# Designing a nanobody against L-rhamnose mutarotase

The target was L-rhamnose mutarotase from Clostridia: MERVAFRLKLRPGKKEEYKKMHDEIWPEMLAVLAEAKISNYTIWCSGDDLFGYYEVPDRNHSNRVLASSPVIARWNEVMANIYYPDIDPETGTVREMELMFKYNLTE

The starting nanobody, numbered sequentially along its chain: QVQLVESGGGLVQSGDSLRLSCTASGRPISSLLMGWYRQAPGKRRELVADIFPDGDTEYADSVKGRFTISRDNTKDTVYLQMNSLKPEDTAVYYCNAFEGMTLLVYWGKGTQVTVSS

Computed backbone of the complex, before any changes:
């Protein structure tokens, strides 16, 4: 089981729209997450900072499913003005967080 | 896949202007967050400017008032107009694009800008 924690940022004033889009998430989006075998996906917000966490057996498989999905492409278009990446200047990728503790998780 | 090609770099004198271009292929840029970053020798890559699909922009404090980012979705091209250039603006300038839910960031190979005193 791979565990991914990542950071994003909300554009100012977009928190309610972000929440609404996820509260009313498309059934097709849920189907894509299931195809990608993503589980225990949570997104947390403090101020304009977003923190995401999910679990997946094979991160390469999930990345391929997401990257090739027309549903994901449509979601990205709708969401494009709501948030932006917290880019790690060393890696050039979305900033990820290191796992510091786990309890009662299967390995 | 998105491929990004920067152009317009070169050697200029302090106080000069320069316009960088970044042309995308593989996907239209109309729905992408586009940006310019730069990396000077021995320094970390830093944000210069970005532009959202709705046209809203963000600038690093060090370039505000001197640099302007713009987009032309019909040409799939993003521009960086750099005015009042200073030697400290010397860097390789990189174009990037962000594709939301995939968390993918695409980068160009960069274009060199050198500002002599």
């Amino acid at each position: 089981m791979e565990r991914v924690a990542f950071r994003l940022k909300l554009r100012p004033g977009k928190k309610e729209e972000y929440k609404k889009m996820h509260d009313e998430i498309w059934p097709e989006m849920l189907a894509v997450l299931a195809e990608a075998k993503i589980s225990n996906y949570t997104i947390w917000c403090s101020g304009d900072d977003l923190f995401g966490y999910y679990e997946v057996p094979d991160r390469n498989h999930s990345n391929r499913v997401l990257a090739s999905s027309p549903v994901i492409a449509r979601w990205n278009e709708v969401m494009a003005n709501i948030y932006y990446p917290d880019i790690d200047p060393e890696t050039g990728t979305v900033r990820e967080m290191e796992l510091m503790f786990k309890y009662n998780l299967t390995e | 896949q998105v491929q990004l090609v920067e152009s317009g770099g070169g050697l200029v004198q302090s106080g000069d202007s320069l316009r960088l271009s970044c042309t995308a292929s593989g996907r239209p840029i109309s729905s992408l967050l586009m940006g310019w970053y730069r990396q000077a020798p021995g320094k970390r890559r830093e944000l210069v400017a970005d532009i959202f699909p709705d046209g809203d922009t963000e600038y690093a404090d060090s370039v505000k008032g001197r640099f302007t980012i713009s987009r032309d979705n019909t040409k799939d091209t993003v521009y960086l107009q750099m005015n009042s250039l200073k030697p400290e603006d010397t860097a390789v300038y990189y174009c990037n694009a962000f594709e939301g839910m995939t968390l993918l960031v695409y980068w160009g190979k960069g274009t060199q800008v050198t500002v002599s005193s």

All structures and binding effects here are model predictions, and experiments might show otherwise.

## The CDR2 and CDR3 surfaces

The first candidate combined p.Ser31Thr, p.Phe52Leu and p.Asn96Ser. Binder Ser31 had rested on target Glu77 and Phe52 on target Arg11 and Tyr84, while Asn96 had grazed target Ile87. Together the swaps made the nanobody bind far worse in the model. No reliable bound arrangement emerged, so contacts could not explain the loss. The starting design remained the template, the best design so far.

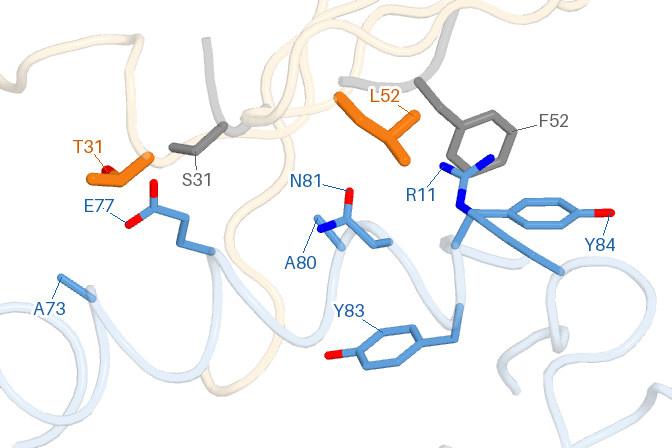
The p.Phe52Leu and p.Ser31Thr swaps, with old side chains in gray, new ones in orange, and target residues including Arg11, Glu77 and Tyr84 in blue. Dashes in these pictures mark polar contacts in a single prediction; the text goes by what most predictions agree on, which may be fewer bonds.

The next candidate paired p.Leu32Ile, at a CDR1 position without steady target contact, with p.Glu58Leu, where the CDR2 glutamate had only brushed target Tyr84. The pair boosted predicted affinity and became the template. Binder Leu58 now lay against Tyr84, while Ile32 stayed off the target. A nonpolar side chain plausibly suited the aromatic ring better than a carboxylate, although the swaps were not separated.

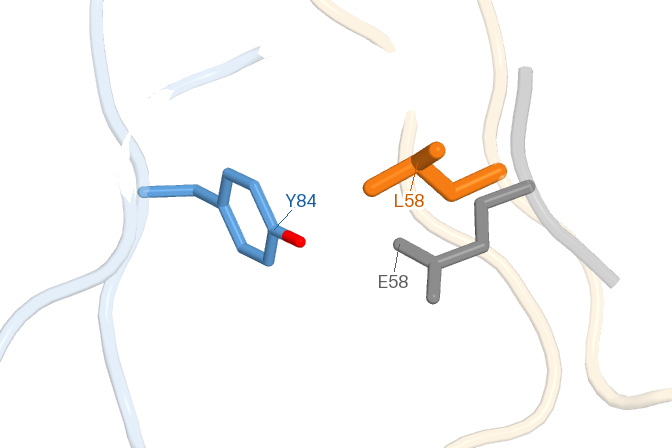
The p.Glu58Leu swap beside target Tyr84.

In CDR3, p.Leu103Ser replaced a leucine nestled against target Phe6, Leu8 and Val94. Judged against the template, it conferred diminished predicted binding. Serine reached only Val94, and binder Phe98 lost its own contact with that residue. A small polar group probably left this hydrophobic patch poorly covered.

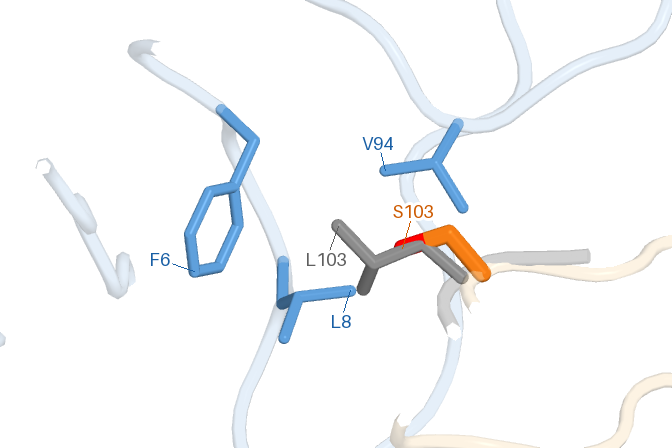
The p.Leu103Ser swap with target Phe6, Leu8 and Val94.

Larger aromatics came with p.Phe52Trp and p.Leu103Tyr, at the positions facing target Arg11 and Tyr84 and that same hydrophobic patch, respectively. Per the model, binding moved downward. Binder Trp52 added target Asn81, and Tyr103 kept the patch while hydrogen bonding to target Tyr41. However, binder Leu33 lost target Pro85 and Phe98 lost Val94, suggesting that the extra bulk disturbed neighboring packing.

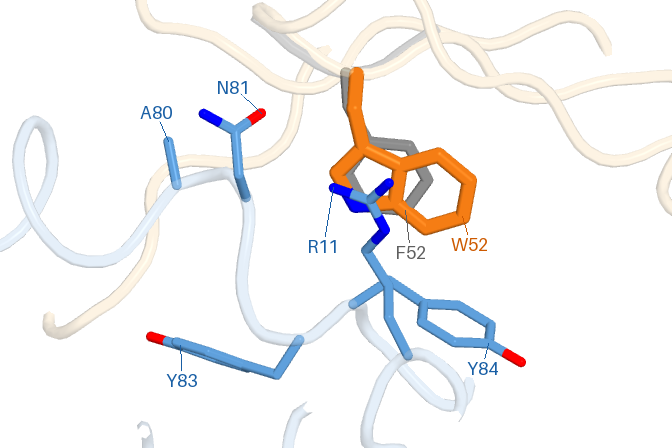
The p.Phe52Trp swap among target Arg11, Asn81 and Tyr84.

## Around target Arg11 and Asn81, and the helical face

On its own, p.Phe52Thr removed the ring lying against target Arg11 and Tyr84. It made the nanobody bind better in the model and was carried forward. Binder Thr52 touched target Arg11, Ala80 and Asn81 and hydrogen bonded to Asn81. Binder Asp50 took over a salt bridge to Arg11 from Asp54, which gained another hydrogen bond to Asn81. A compact side chain with a hydroxyl apparently let this polar network settle more favorably.

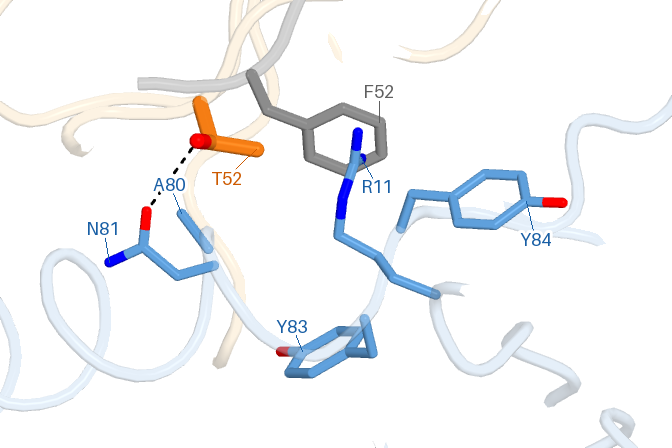
The p.Phe52Thr swap with target Arg11, Ala80, Asn81 and Tyr84.

The swaps p.Asp50Leu and p.Pro53Gln replaced that new salt-bridge partner and a proline seated on target Glu77, Ala80 and Asn81. They severely compromised predicted affinity. Binder Leu50 met target Tyr84 instead, Gln53 scarcely reached Glu77, and Asp54 lost its hydrogen bonds to Asn81. Losing the charge pair, the proline's rigidity, or both could have loosened CDR2.

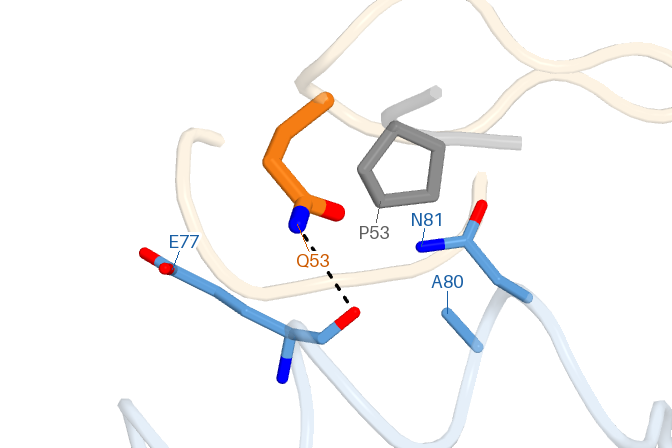
The p.Pro53Gln swap facing target Glu77, Ala80 and Asn81.

Next came p.Leu33Tyr and p.Met101Lys. Binder Leu33 had touched target Tyr84, and Met101 had lain against target Ile72, Trp75 and Asn76, its backbone hydrogen bonded to Asn76. Compared with the template, the pair diminished predicted binding. Tyr33 added target Pro85, and Lys101 reached target Met29 and hydrogen bonded to target Tyr41, but binder Glu99 lost a backbone hydrogen bond to Asn76. Burying a charge among nonpolar residues may have cost more than the new contacts repaid.

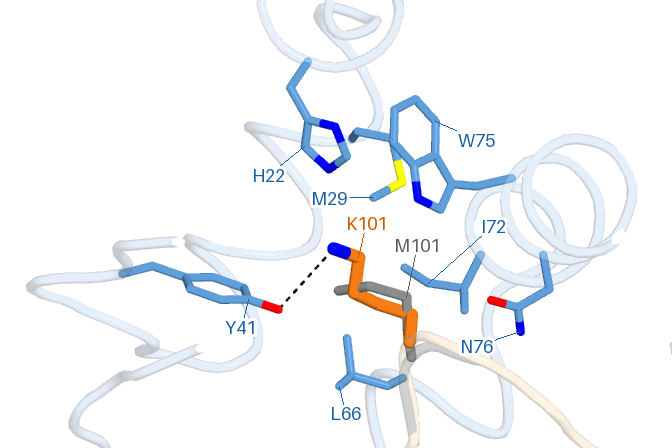
The p.Met101Lys swap among target Met29, Tyr41, Ile72, Trp75 and Asn76.

Another candidate carried p.Ile29Val, p.Thr52Leu and p.Thr102Ser. Binder Ile29 had no lasting target contact, Thr52 had bonded to target Asn81, and Thr102 had touched target Leu66 and Ala67. Modelled binding fell sharply. Leu52 kept only target Arg11, Ser102 kept only Leu66, and binder Asp56 lost its salt bridge to Arg11. Leucine has no hydroxyl to offer Asn81, which probably contributed.

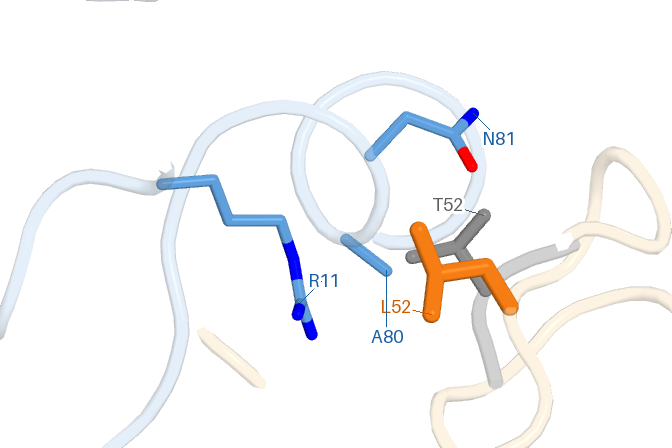
The p.Thr52Leu swap with target Arg11, Ala80 and Asn81.

The single swap p.Asp54Gly removed a side chain from a residue that had engaged target Asn81 through packing, a side-chain hydrogen bond and a backbone one. The nanobody was predicted to bind about as well as before, and the template stayed. Glycine retained the backbone bond, suggesting that the exposed carboxylate had added little.

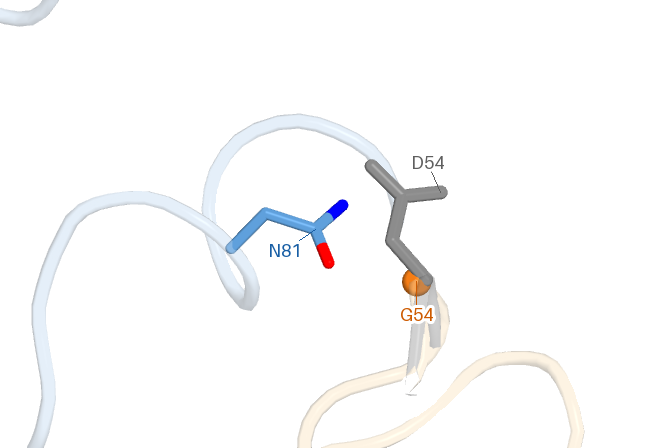
The p.Asp54Gly swap next to target Asn81.

## The strand around target Tyr84 and its flanking helices

The swaps p.Ser30Val, p.Asp50Tyr and p.Phe98Trp came together. Binder Ser30 had skimmed target Glu77, Asp50 had paired with target Arg11, and Phe98 had rested on target Tyr83, Pro85 and Val94. The combination greatly compromised predicted affinity. Val30 made no steady contact, Tyr50 lay on target Tyr84 and Pro85, and Trp98 added target Leu8 and Tyr84. Yet the salt bridges from binder positions 50 and 56 both vanished, and broader packing apparently could not compensate.

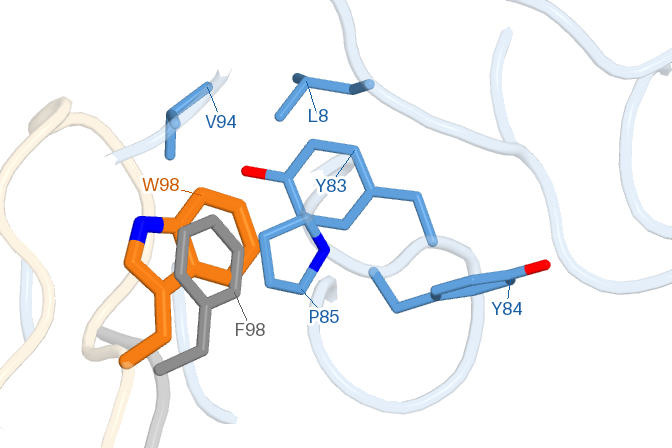
The p.Phe98Trp swap with target Leu8, Tyr83, Tyr84, Pro85 and Val94.

With p.Leu58Glu and p.Met101Arg, charges replaced a leucine now touching target Arg11, Pro12 and Tyr84 and the methionine beside target Ile72 and Trp75. Judged against the template, they conferred much weaker predicted binding. Binder Glu58 kept only Pro12, forming no salt bridge with Arg11. Arg101 left Trp75 and Asn76 for target Ala67, Ile72 and Ala73, hydrogen bonding to the Ala67 backbone. Both sites seemed to prefer nonpolar side chains.

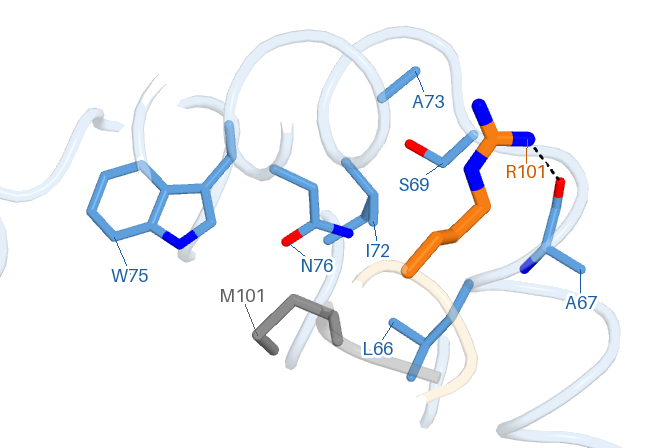
The p.Met101Arg swap near target Ala67, Ile72, Ala73, Trp75 and Asn76.

The following candidate held p.Ser31Arg, p.Leu33Ile and p.Glu99Asp. Binder Ser31 had touched target Glu77, Leu33 had touched target Tyr84, and Glu99 had made a backbone hydrogen bond to target Asn76. Per the model, binding moved steeply downward. Arg31 still met Glu77, Ile33 added target Ala80, and Asp99 bonded to Asn76 through its side chain. Binder Pro53 lost Glu77, but these modest shifts did not explain so large a drop.

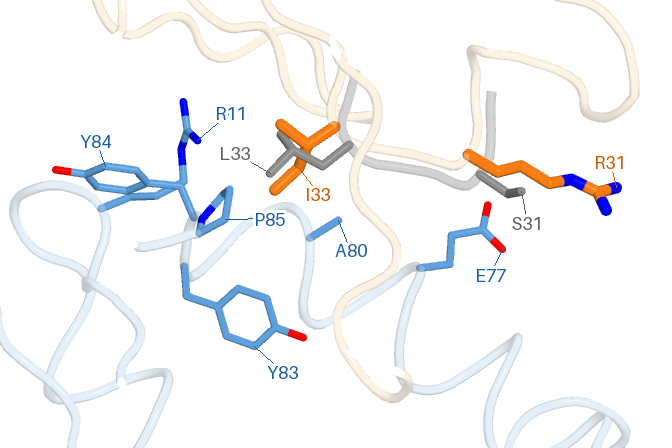
The p.Leu33Ile and p.Ser31Arg swaps with target Glu77, Ala80 and Tyr84.

Tested alone, p.Pro53Leu exchanged the proline on target Glu77, Ala80 and Asn81 for a larger, more flexible residue. It made the nanobody bind worse in the model. Leucine held only Glu77, while binder Ser31 lost that residue and Asp54 lost its backbone bond to Asn81. As the earlier glutamine also suggested, proline probably shaped the loop to fit this helix.

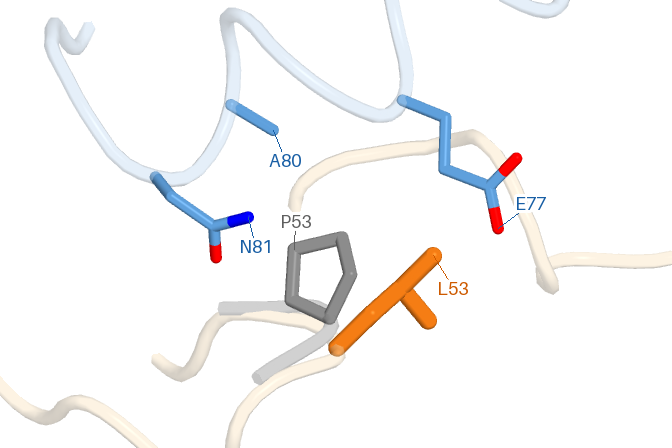
The p.Pro53Leu swap facing target Glu77, Ala80 and Asn81.

The swaps p.Leu33Trp, p.Phe98Leu and p.Leu103Lys altered the hydrophobic center. Binder Leu33 had covered target Tyr84, Phe98 had covered target Tyr83, Pro85 and Val94, and Leu103 had covered target Phe6 and Val94. Predicted affinity suffered badly. Trp33 added Pro85, but Leu98 kept only Pro85 and Lys103 had no stable contact. Uncovering so much nonpolar surface was the likely cost.

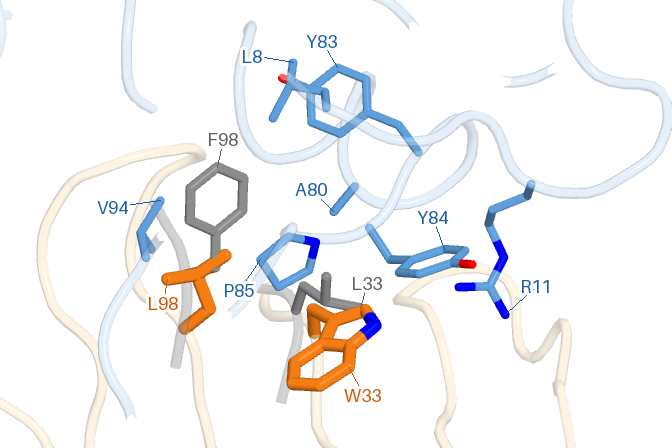
The p.Leu33Trp and p.Phe98Leu swaps with target Tyr83, Tyr84, Pro85 and Val94.

## The CDR1 and CDR2 edges and the CDR3 tip

The swap p.Leu58Phe put a ring where leucine had touched target Arg11, Pro12 and Tyr84. It conferred essentially no change in predicted binding, and the template was kept. Phenylalanine contacted only Arg11, and several neighboring CDR2 contacts disappeared. The position seemed to tolerate either hydrophobic shape, though the contacts did not show why these losses mattered so little.

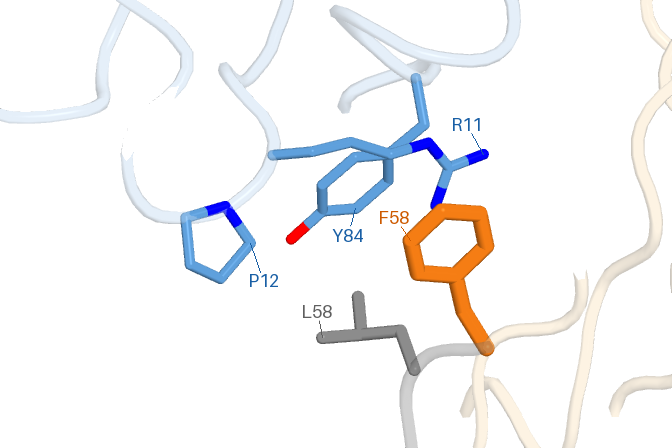
The p.Leu58Phe swap with target Arg11, Pro12 and Tyr84.

Next, p.Ile29Val, p.Ser31Lys and p.Leu104Thr were combined. Of the old binder residues, only Ser31 had steadily touched the target, at Glu77. Modelled binding moved upward, and this candidate became the template. Lys31 lay against Glu77 without a salt bridge, Val29 and Thr104 stayed off the target, and binder Met101 gained target Met29. Charge attraction or loop adjustment might have helped, but the contacts singled out no swap, and the Met29 contact had also appeared in lower-ranked candidates.

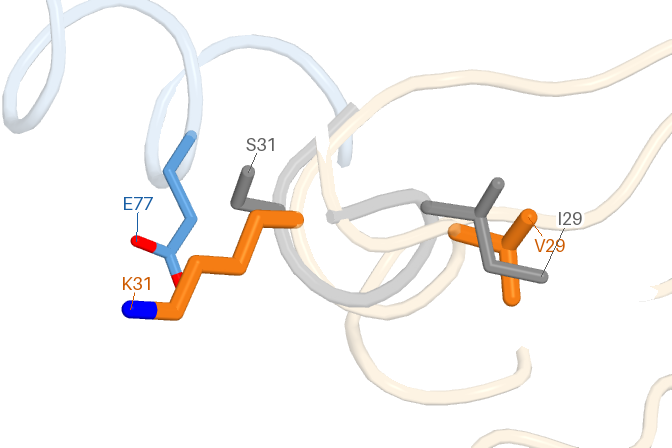
The p.Ser31Lys and p.Ile29Val swaps, shown with target Glu77.

The swaps p.Thr52Gly, p.Leu58Glu and p.Met101Ile removed the hydroxyl bonded to target Asn81, the leucine on target Arg11, Pro12 and Tyr84, and the methionine spanning target Met29, Ile72, Trp75 and Asn76. They made the nanobody bind far worse in the model. Binder Gly52 hardly reached the target, Glu58 kept only Pro12, and Ile101 retained just Ile72 and the backbone bond to Asn76. Shorter, branched isoleucine probably lacked methionine's reach, though all three sites lost contacts.

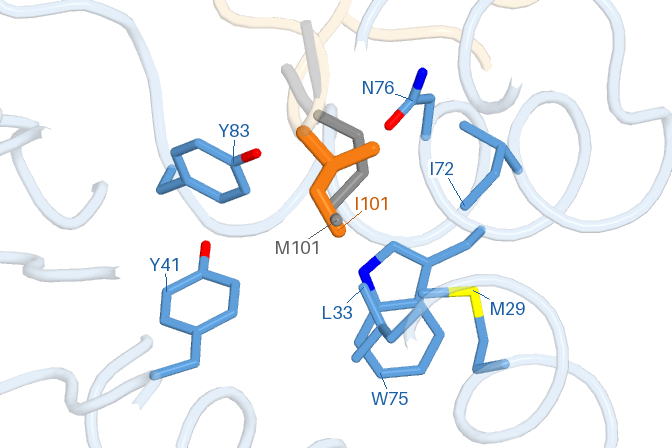
The p.Met101Ile swap among target Met29, Ile72, Trp75 and Asn76.

Another candidate joined p.Thr52Ala, p.Phe98Ser and p.Thr102Val. Binder Thr52 had bonded to target Asn81, Phe98 had covered target Tyr83, Pro85 and Val94, and Thr102 had met target Leu66 and Ala67. The swaps heavily compromised predicted affinity. Ala52 only grazed its former partners, Ser98 kept just Pro85, and Val102 shifted to target Phe6. A new salt bridge from binder Arg44 to target Glu90 apparently could not offset the missing ring and hydroxyl.

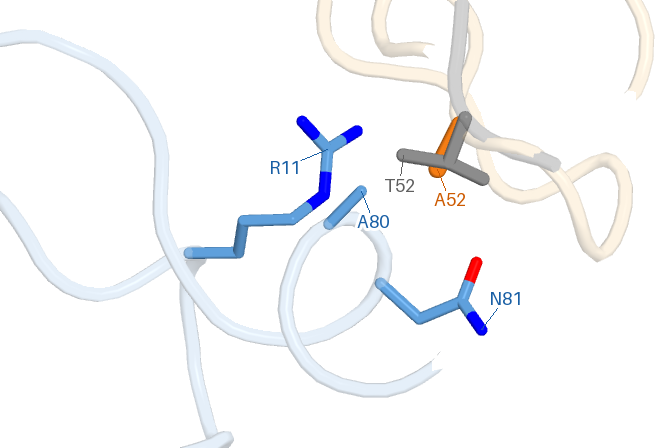
The p.Thr52Ala swap with target Arg11, Ala80 and Asn81.

## What the target wants from a binder

The best design carried p.Ile29Val, p.Ser31Lys, p.Leu32Ile, p.Phe52Thr, p.Glu58Leu and p.Leu104Thr. It had a confidently modelled interface and was predicted to bind far better than the start.

Its sequence was: QVQLVESGGGLVQSGDSLRLSCTASGRPVSKILMGWYRQAPGKRRELVADITPDGDTLYADSVKGRFTISRDNTKDTVYLQMNSLKPEDTAVYYCNAFEGMTLTVYWGKGTQVTVSS

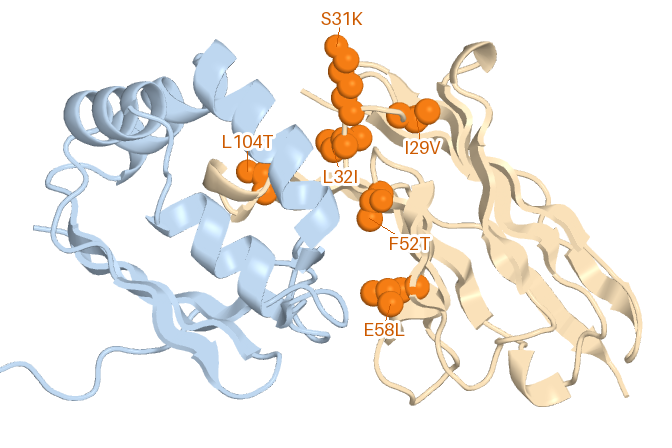
The whole final complex, with the target pale blue, the binder pale orange, and side chains that differ from the start as orange spheres.

In CDR2, the predictions favored compact, hydrogen-bonding Thr52 toward target Asn81, rigid Pro53 against the same helix, and a hydrophobic residue at 58. Binder Asp50 and Asp56 paired with target Arg11, whereas the Asp54 side chain appeared dispensable.

In CDR3, they favored nonpolar coverage: Phe98 over target Tyr83, Pro85 and Val94, long, flexible Met101 beside target Met29, Ile72 and Trp75, and Leu103 on target Phe6 and Val94. Framework Tyr37 and Trp107 also rested on target Ile87, but were never varied.

The predictions argued against serine at binder position 103 and leucine at 53. Less certainly, since the swaps came in groups, they disfavored charges at 58, 101 and 103, smaller residues at 98, the loss of Asp50, and added bulk that gained contacts while displacing those of its neighbors.